A binder for Josephin-2 faces a mixed chemical problem at this site: nonpolar side chains on the target's helices lie among amides, exposed backbone and charges of both signs. Covering the greasy surface releases water, but any polar group buried along the way needs a new partner.

The target sequence was: MSEGEVFHEKQRLELCAIHALNNVLQERVFTKETADDLCKRLAPQCVVNPHRSVLGTGNYDVNVIIAALQSRDLAAVWWDKRRTVQSLCVSKVQGFILNVPSKVSLGIVSLPLRRRHWLAVRQVDGQYYNLDSKLKSPVCIGGEAELRTFLSEQLSQDVAEMLLVVGREVEEDMSWLNSDDAAK

The starting binder, a 125-residue nanobody, was: EVQLVESGGGVVQPGGSLRLSCAASGFTISRSFMYWYRQAAGIERELIAYIFMFSLVAYVDSVKGRFTISRDNSENTMYLQMNSLRAEDTGLYYCARSRGLIIPGTSGDGGADHWGQGTLVTVSS

Backbone model:
Amino acid sequence: MSEGEVFHEKQRLELCAIHALNNVLQERVFTKETADDLCKRLAPQCVVNPHRSVLGTGNYDVNVIIAALQSRDLAAVWWDKRRTVQSLCVSKVQGFILNVPSKVSLGIVSLPLRRRHWLAVRQVDGQYYNLDSKLKSPVCIGGEAELRTFLSEQLSQDVAEMLLVVGREVEEDMSWLNSDDAAK
Amino acid sequence: EVQLVESGGGVVQPGGSLRLSCAASGFTISRSFMYWYRQAAGIERELIAYIFMFSLVAYVDSVKGRFTISRDNSENTMYLQMNSLRAEDTGLYYCARSRGLIIPGTSGDGGADHWGQGTLVTVSS
């Protein structure tokens, strides 16, 4: 636990999806074992775990993240990148899980390979933090304006994706959109 | 408006094949949890197969190895290829969408939020 009571799991053994889930929830809820159990329930006929990366990197896919959030009575809304982040009703969102490209390195050499990485962003004590498990410690983003800038920058990457972590009622009534933009 | 329209049902002999289609409108199937259900006369609907994001697929034991679920994202259409059909496969087949996950054998399968009208499959000798 970092000082100031911001929970942050630093990445171990390519389990970034599990770390993103725990970091967005601000507590250790999921382990490799519980994530693997979710994978088996999602695809019970498969002996090979289909939710780990085909390259053997240990990453879990969006289905596992959604199932994990659902087990905690939360929902994930897959952000439509055609929308501006200004249309987001930030106060209705408990946190963010982003999927972004990540460089692969071998020692000091950066390889020209892309890997997908899950990271969490969440408000703690009135400030938004980048809780990426690859960071040494949480990085303060700031308030809502700084958050929107950060999200816009991340989403400007061609392959970047974002999940909004919301309560089920917020997902059902779409109150994660500002009311004027929800009518569009 | 969300709409699901099934087609491809018909009468077939045991051992035969049919391909069902589910054309979707009003949402994007590649970002949805999509399901096939079937209902025999006098019985509740049963989940038989599903396809989730990144083409994660699963089947109930009674159809595993005989049925194949797939989708074409460019046509926003889901398919169910049914091979080696048996008399017990007779029933009304529905496609369904849910915004939340429905996992067979777990409580709280809050039901799909949208259904098609169904397409009839009859397997008779």
């Amino acid at each position: 636990m970092s000082e100031g009571e911001v929970f942050h799991e630093k990445q171990r053994l390519e389990l970034c999806a599990i770390h993103a889930l725990n970091n967005v929830l601000q507590e250790r809820v999921f382990t490799k074992e519980t994530a693997d159990d979710l994978c088996k329930r999602l695809a019970p006929q498969c002996v090979v775990n289909p939710h780990r990366s085909v390259l053997g990197t240990g990453n879990y896919d969006v289905n596992v993240i959604i199932a994990a959030l659902q087990s905690r009575d939360l929902a994930a809304v897959w952000w439509d990148k055609r929308r501006t982040v200004q249309s987001l009703c930030v106060s209705k969102v408990q946190g963010f899980i982003l999927n972004v490209p990540s460089k692969v390195s071998l020692g000091i050499v950066s390889l020209p390979l892309r890997r997908r990485h899950w990271l969490a962003v969440r408000q703690v004590d009135g400030q938004y933090y980048n809780l990426d498990s690859k960071l040494k410690s949480p990085v303060c983003i700031g308030g809502e304006a700084e958050l929107r800038t950060f999200l816009s920058e991340q989403l400007s990457q061609d392959v970047a994706e974002m999940l909004l972590v919301v309560g089920r009622e917020v997902e059902e009534d779409m109150s994660w959109l500002n009311s004027d933009d929800a009518a569009k | 408006e969300v709409q699901l329209v099934e087609s491809g049902g018909g009468v077939v002999q045991p051992g035969g094949s049919l391909r069902l289609s589910c054309a979707a409108s009003g949402f994007t199937i590649s970002r949805s949890f999509m399901y096939w259900y079937r209902q025999a006369a006098g019985i509740e609907r049963e989940l038989i197969a599903y396809i989730f994001m990144f083409s994660l697929v699963a089947y109930v034991d009674s159809v595993k190895g005989r049925f194949t679920i797939s989708r074409d994202n460019s046509e926003n259409t889901m398919y169910l290829q049914m091979n080696s059909l048996r008399a017990e496969d007779t029933g009304l087949y529905y496609c369904a969408r849910s915004r939340g996950l429905i996992i067979p054998g777990t409580s709280g399968d809050g039901g799909a939020d949208h259904w098609g009208q169904g397409t009839l499959v009859t397997v008779s000798s």

Every structure and binding outcome here was computed, and nothing was measured. Residues are numbered sequentially along each chain, without an antibody numbering scheme.

In the starting model, the binder's CDR1 loop reached target Ile66, Trp78 and Glu161, CDR2 lay across target Leu42, Val62 and Asn63, and CDR3 extended from target Arg41 to Glu171. Each round made substitutions in the working design, the best so far, and was judged against it.

In round 1, Y50Q weakened predicted binding. Tyr50 in CDR2 had hydrogen-bonded to the backbone of target Leu42. Glutamine can also donate a hydrogen bond, but it is shorter and more flexible, so it may not have held a donor in the same place. The variant could not be placed reliably on the target and was dropped.

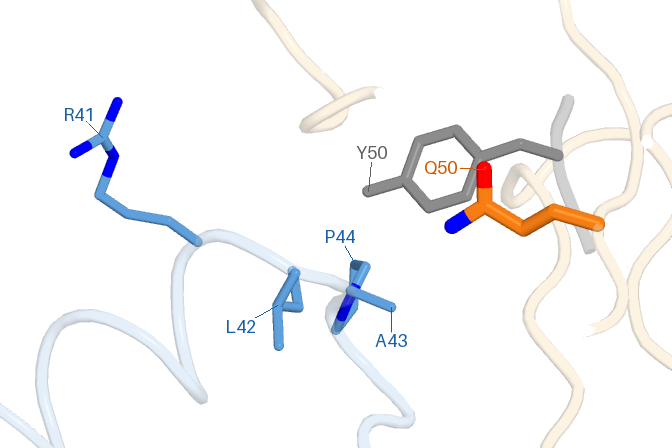
Y50Q near target Arg41, Leu42, Ala43 and Pro44, with the old side chain gray, the new one orange and target residues blue. Only one of the repeated predictions is pictured each time, with dashes for its possible hydrogen bonds; some don't hold up in repeat predictions, and the text doesn't count them.

Round 2 combined R31M, F54W and L56N, and predicted binding went down. Arg31 in CDR1 had rested against target Trp78 and formed a salt bridge with Glu161, which neutral methionine cannot do. In CDR2, Phe54 had covered target Val62, and Leu56 had met target Ala43, Pro50 and Asn63. Lost charge, extra bulk or added polarity could each have been responsible, and no dependable structure emerged to separate them.

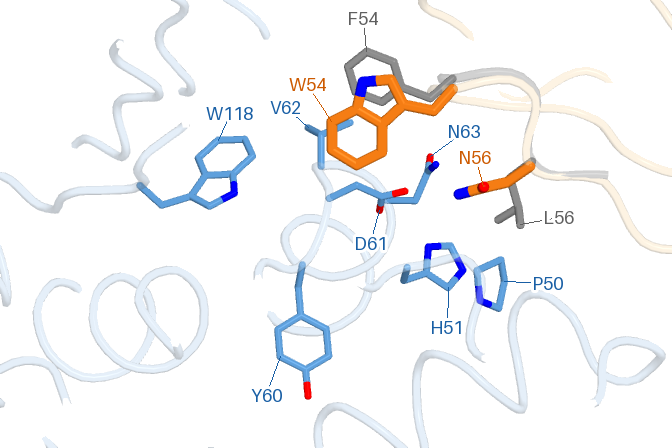
F54W and L56N, laid onto the earlier pose, near target Pro50, His51, Val62 and Asn63.

In round 3, L56D, A58D and I103M greatly destabilized the modelled complex. Ala58 in CDR2 had only grazed target Leu42, Pro44 and Gln45, while Ile103 in CDR3 had leaned on target Arg41 and Leu42. Placing two carboxylates beside a largely nonpolar surface was plausibly costly, since charges resist losing their water, but the new contacts were uncertain.

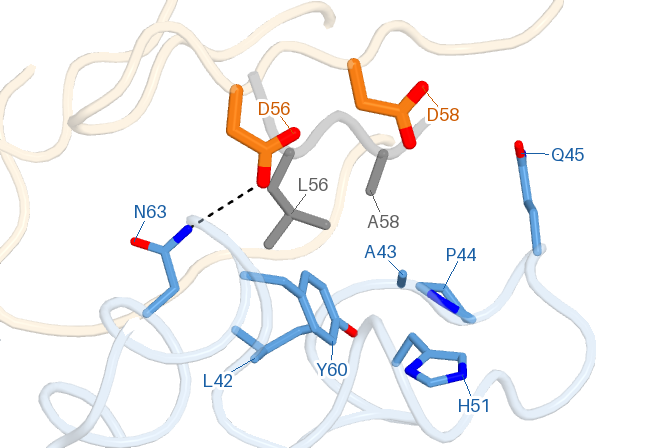
L56D and A58D beside target Leu42, Ala43, Pro44, Gln45 and Asn63.

For A58D alone, in round 4, predicted affinity declined. No trustworthy pose was obtained, but alanine's closeness to the target loop suggested little room for a larger, charged group. The milder loss than in round 3 implied that L56D, I103M or both had added to the damage there.

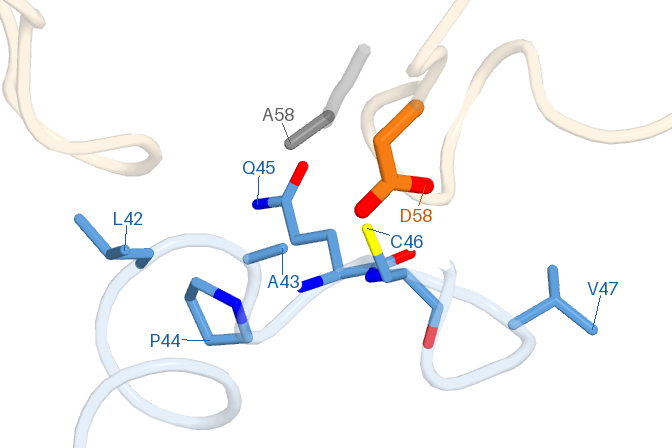
A58D beside the target stretch from Leu42 to Val47.

With L101F in round 5, the binder was expected to hold the target far more loosely. Leu101 in CDR3 had nestled among target Leu42, Ile66 and Ala67, its backbone hydrogen-bonded to target Gln70. Phenylalanine is also hydrophobic, so the likely difficulty was fitting a broad, rigid ring into that space, although the variant's placement remained unresolved.

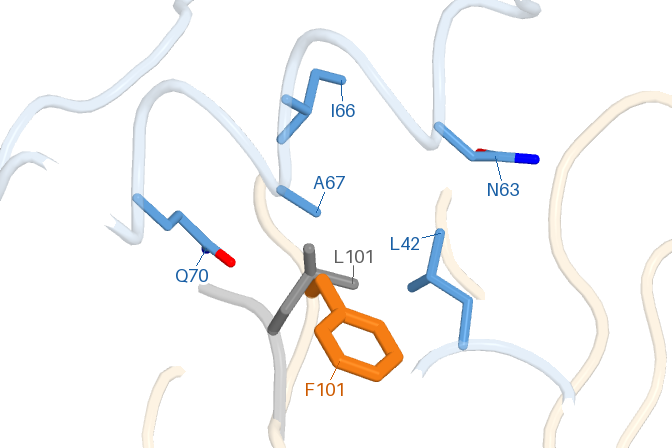
L101F among target Leu42, Asn63, Ile66, Ala67 and Gln70.

In round 6, R31L, M53L and V57S sharply weakened predicted binding. Met53 in CDR2 had touched target Val62, Ile66 and Trp78 and made a backbone hydrogen bond to Asn63, whereas binder Val57 had merely brushed target Ala43. Branched leucine may have fitted less well than methionine, and the binder's Arg31 salt bridge was again removed. Without a reliable model, the blame could not be divided.

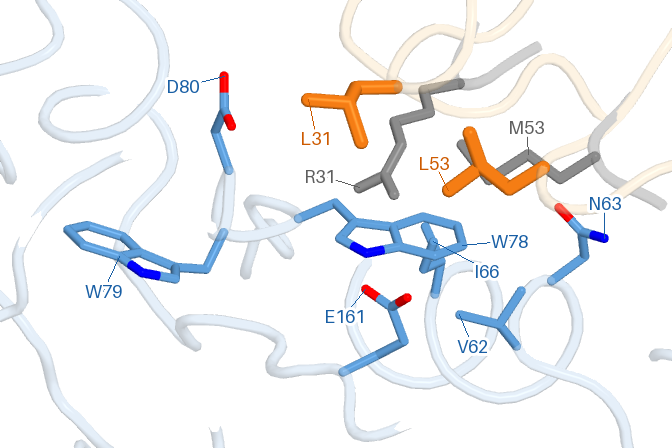
M53L and R31L near target Val62, Asn63, Ile66, Trp78 and Glu161.

Round 7 tried L56F, and computed binding fell. The new ring's contacts could not be established, but the space that leucine had occupied between target Ala43, Pro50 and Asn63 apparently suited a smaller aliphatic group better.

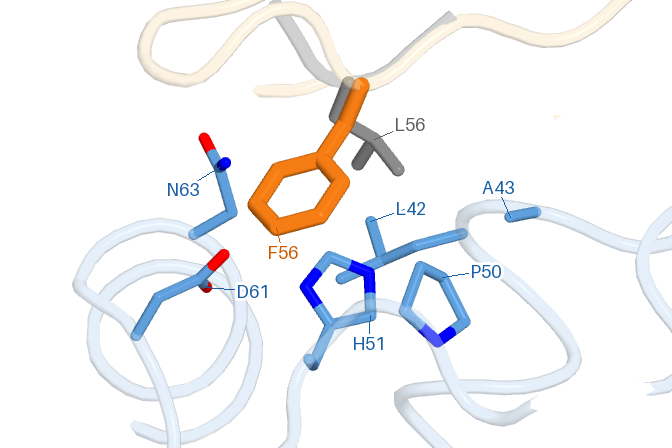
L56F, laid onto the earlier pose, near target Ala43, Pro50, His51 and Asn63.

In round 8, F52D and L101I left the predicted complex much less stable. Phe52 in CDR2 had shared target Leu42 with binder Leu101. Aspartate replaced that nonpolar cover with a charge, a more drastic change than exchanging leucine for its isomer, but the pair gave no credible pose and this round alone could not separate them.

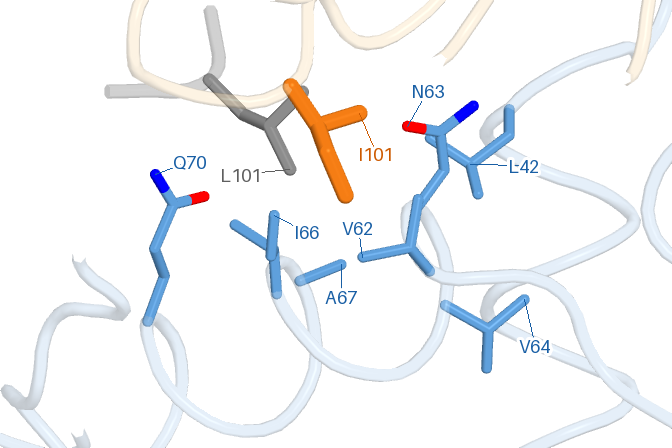
L101I with target Leu42, Val62, Asn63, Ile66, Ala67 and Gln70.

For the round 9 variant, carrying R31W, F33M and V57M, predicted affinity declined steeply. Tryptophan could not preserve the salt bridge to target Glu161, and methionine replaced the CDR1 ring that had lain against target Ile66. Binder position 57 also grew longer. The resulting geometry was uncertain, and the starting sequence remained the working design.

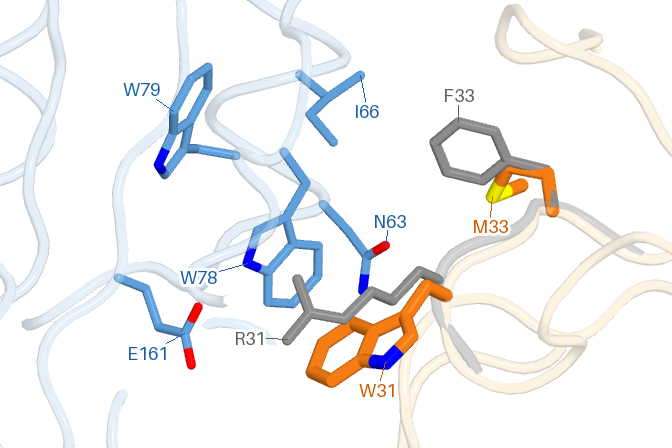
R31W and F33M, laid onto the earlier pose, near target Ile66, Trp78 and Glu161.

Once L101I was made alone, in round 10, the binder was predicted to bind more tightly. Isoleucine kept the contacts with target Leu42, Ile66 and Ala67 and the backbone hydrogen bond to Gln70, and it also reached Asn63. Branching closer to the backbone seemingly improved the fit without adding volume. This pointed to F52D as the likely liability in round 8, and L101I was carried forward.

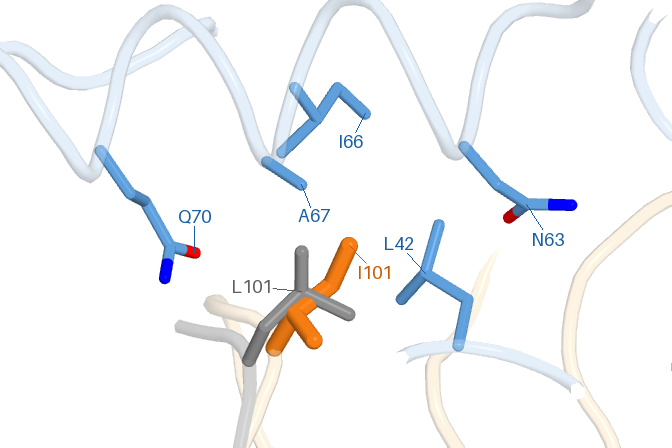
L101I among target Leu42, Asn63, Ile66, Ala67 and Gln70.

In round 11, G100R improved predicted binding. Gly100 in CDR3 had scarcely reached target Gln70, whereas arginine lay against both Gln70 and Arg168. Binder Phe54 also gained contact with target Asp61. Two nearby positive charges would ordinarily repel, but arginine's long chain and flat tip offer packing surface that may have outweighed the penalty. Arg100 joined the working design.

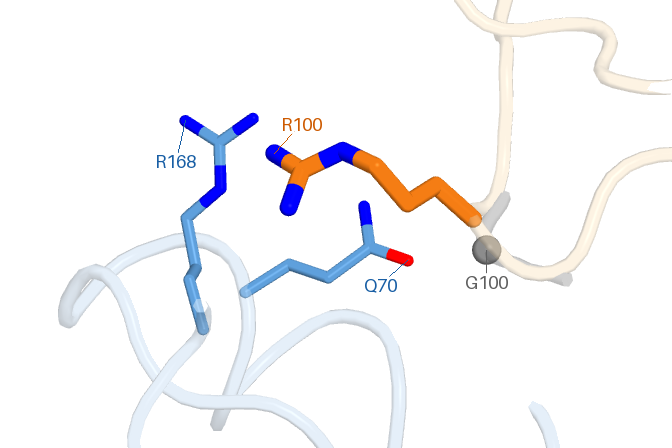
G100R beside target Gln70 and Arg168.

Round 12 paired F52Y with R100Y, and predicted binding dropped a long way. Binder Phe52 by then touched target Leu42 and Asn63, while tyrosine retained only Leu42. Binder Tyr100 kept arginine's packing partners and added a hydrogen bond to target Glu171. However, the pose shifted: binder Tyr50 lost its hydrogen bond, and Phe54 and Leu56 lost contact with target Asp61 and Leu42, respectively. One new bond apparently could not repay those losses, and the pair was discarded.

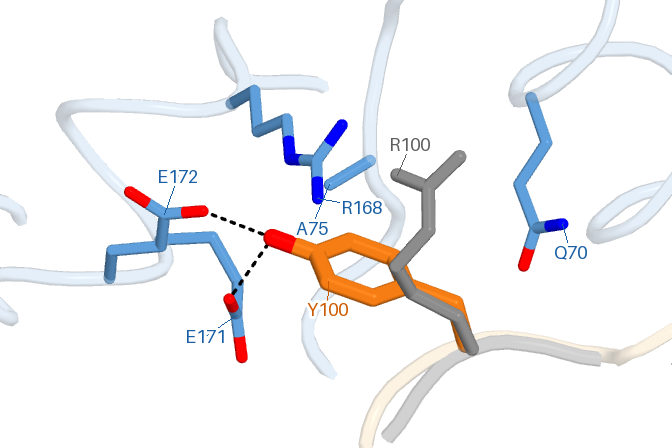
R100Y near target Gln70, Arg168, Glu171 and Glu172.

In round 13, M53P and A58G left the predicted stability of the complex about unchanged. Proline kept the backbone hydrogen bond to target Asn63 and the contact with Trp78 but gave up Val62, while glycine made no lasting contact. Binder Arg31 gained a hydrogen bond to the backbone of target Trp79, and binder Ile101 regained target Asn63, a contact that varied between models. Meanwhile, binder Phe52 lost target Leu42. Gains and losses may have cancelled, and neither substitution was kept.

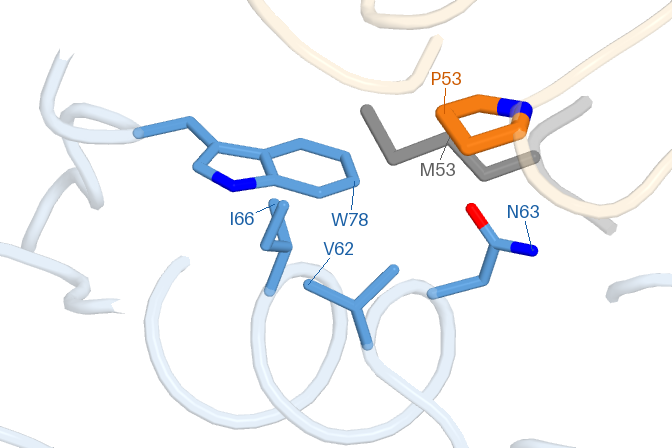
M53P among target Val62, Asn63, Ile66 and Trp78.

For F52Y with R100E, in round 14, computed affinity declined greatly. Binder Glu100 formed a salt bridge with target Arg168, but the pose again moved. Binder Tyr52 met target His51 and Asn63 and left Leu42, binder Leu56 lost target Leu42 and Ala43, and binder Phe54 lost target Asp61. New contacts, including one between the binder's own Asp61 and target Gln45, did not rescue the variant. Both shifted variants shared F52Y, making its added hydroxyl a suspect, although it was never tested alone.

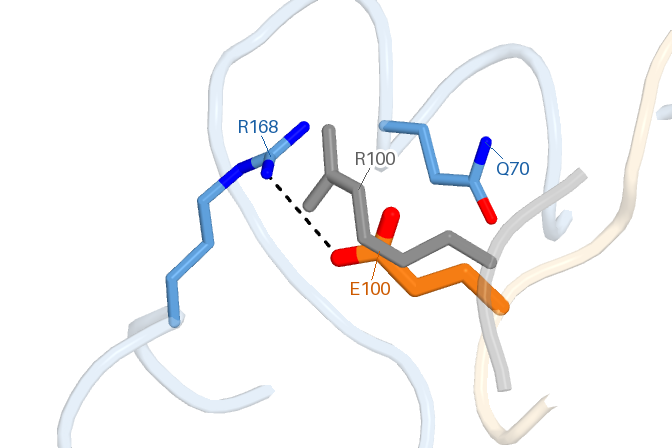
R100E beside target Gln70 and Arg168.

With M53P and I103L in round 15, the binder was expected to grip more tightly. Binder Pro53 behaved as in round 13, and the same Arg31 and Ile101 contacts appeared. This time binder Phe52 kept target Leu42, although Phe54 lost target Asp61. Binder Leu103 touched target Arg41 and Leu42, just as isoleucine had. Proline may have steadied CDR2, or leucine may have fitted better, but the contacts did not settle which. Both entered the working design.

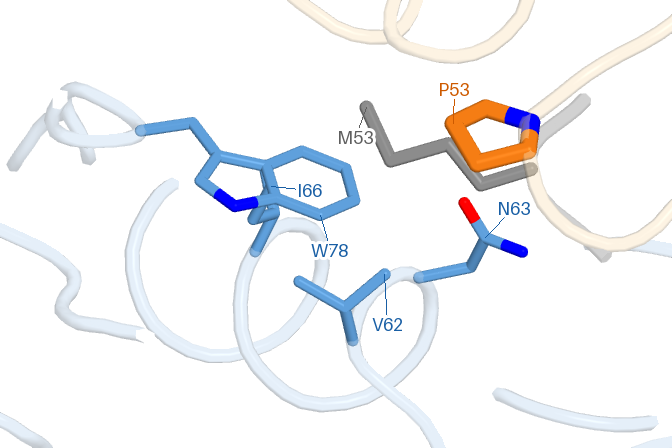
M53P with target Val62, Asn63, Ile66 and Trp78.

In round 16, the CDR3 substitutions L103F, P104I and A112I improved predicted binding. Phe103 presented a broader face to target Arg41 and Leu42, and Ile104 reached target Pro44, where the binder's proline had made no persistent contact. Binder position 112 had no steady partner before or after. Wider nonpolar coverage was a reasonable explanation, though no single substitution could be credited, and all three were kept.

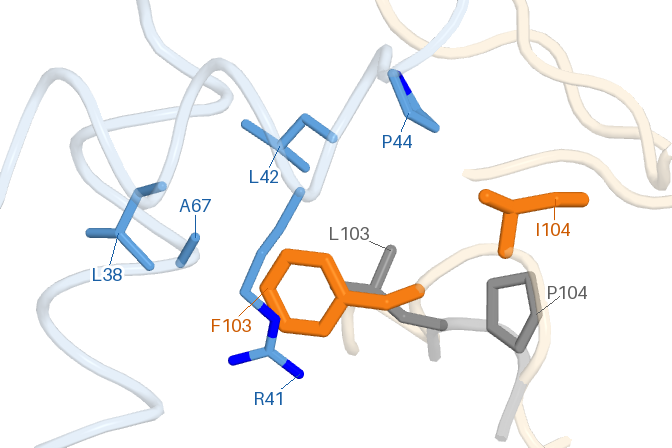
L103F and P104I near target Leu38, Arg41, Leu42, Pro44 and Ala67.

That variant was the best overall, carrying M53P, G100R, L101I, I103F, P104I and A112I, and it was predicted to bind far better than the start. Its sequence was: EVQLVESGGGVVQPGGSLRLSCAASGFTISRSFMYWYRQAAGIERELIAYIFPFSLVAYVDSVKGRFTISRDNSENTMYLQMNSLRAEDTGLYYCARSRRIIFIGTSGDGGIDHWGQGTLVTVSS

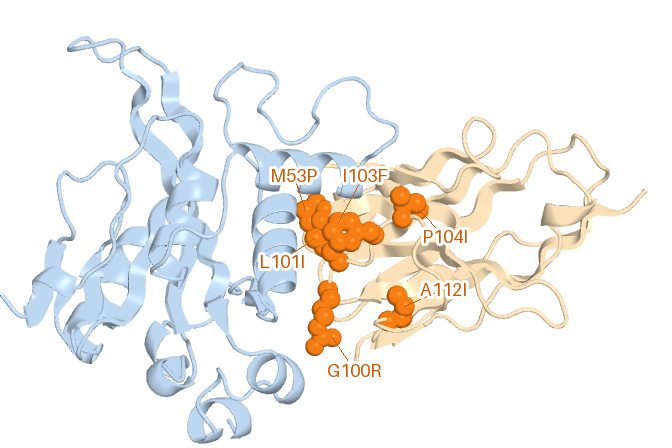
The whole final complex, with the target pale blue, the binder pale orange and side chains that differ from the start as orange spheres.

The predictions favored a closely fitted nonpolar cover over target Leu42, Val62, Ile66 and Ala67. On the binder, that meant isoleucine at 101, leucine at 56 and phenylalanines at 33, 52 and 54. Pro53, Phe103 and Ile104 belonged to favorable combinations, without individual proof. Around this core, the binder retained polar anchors: Arg31 to target Glu161 and the Trp79 backbone, Tyr50 to the target Leu42 backbone, and Arg99 to target Glu171. At binder position 100, arginine was preferred to glycine despite the neighboring positive charge.

The predictions disfavored phenylalanine at binder positions 56 and 101, glutamine at 50 and aspartate at 58. Less directly, they argued against adding polarity at 52 or removing the charge at 31, and against accepting a new hydrogen bond or salt bridge at the edge when the packing around target Leu42 was lost in the same variant.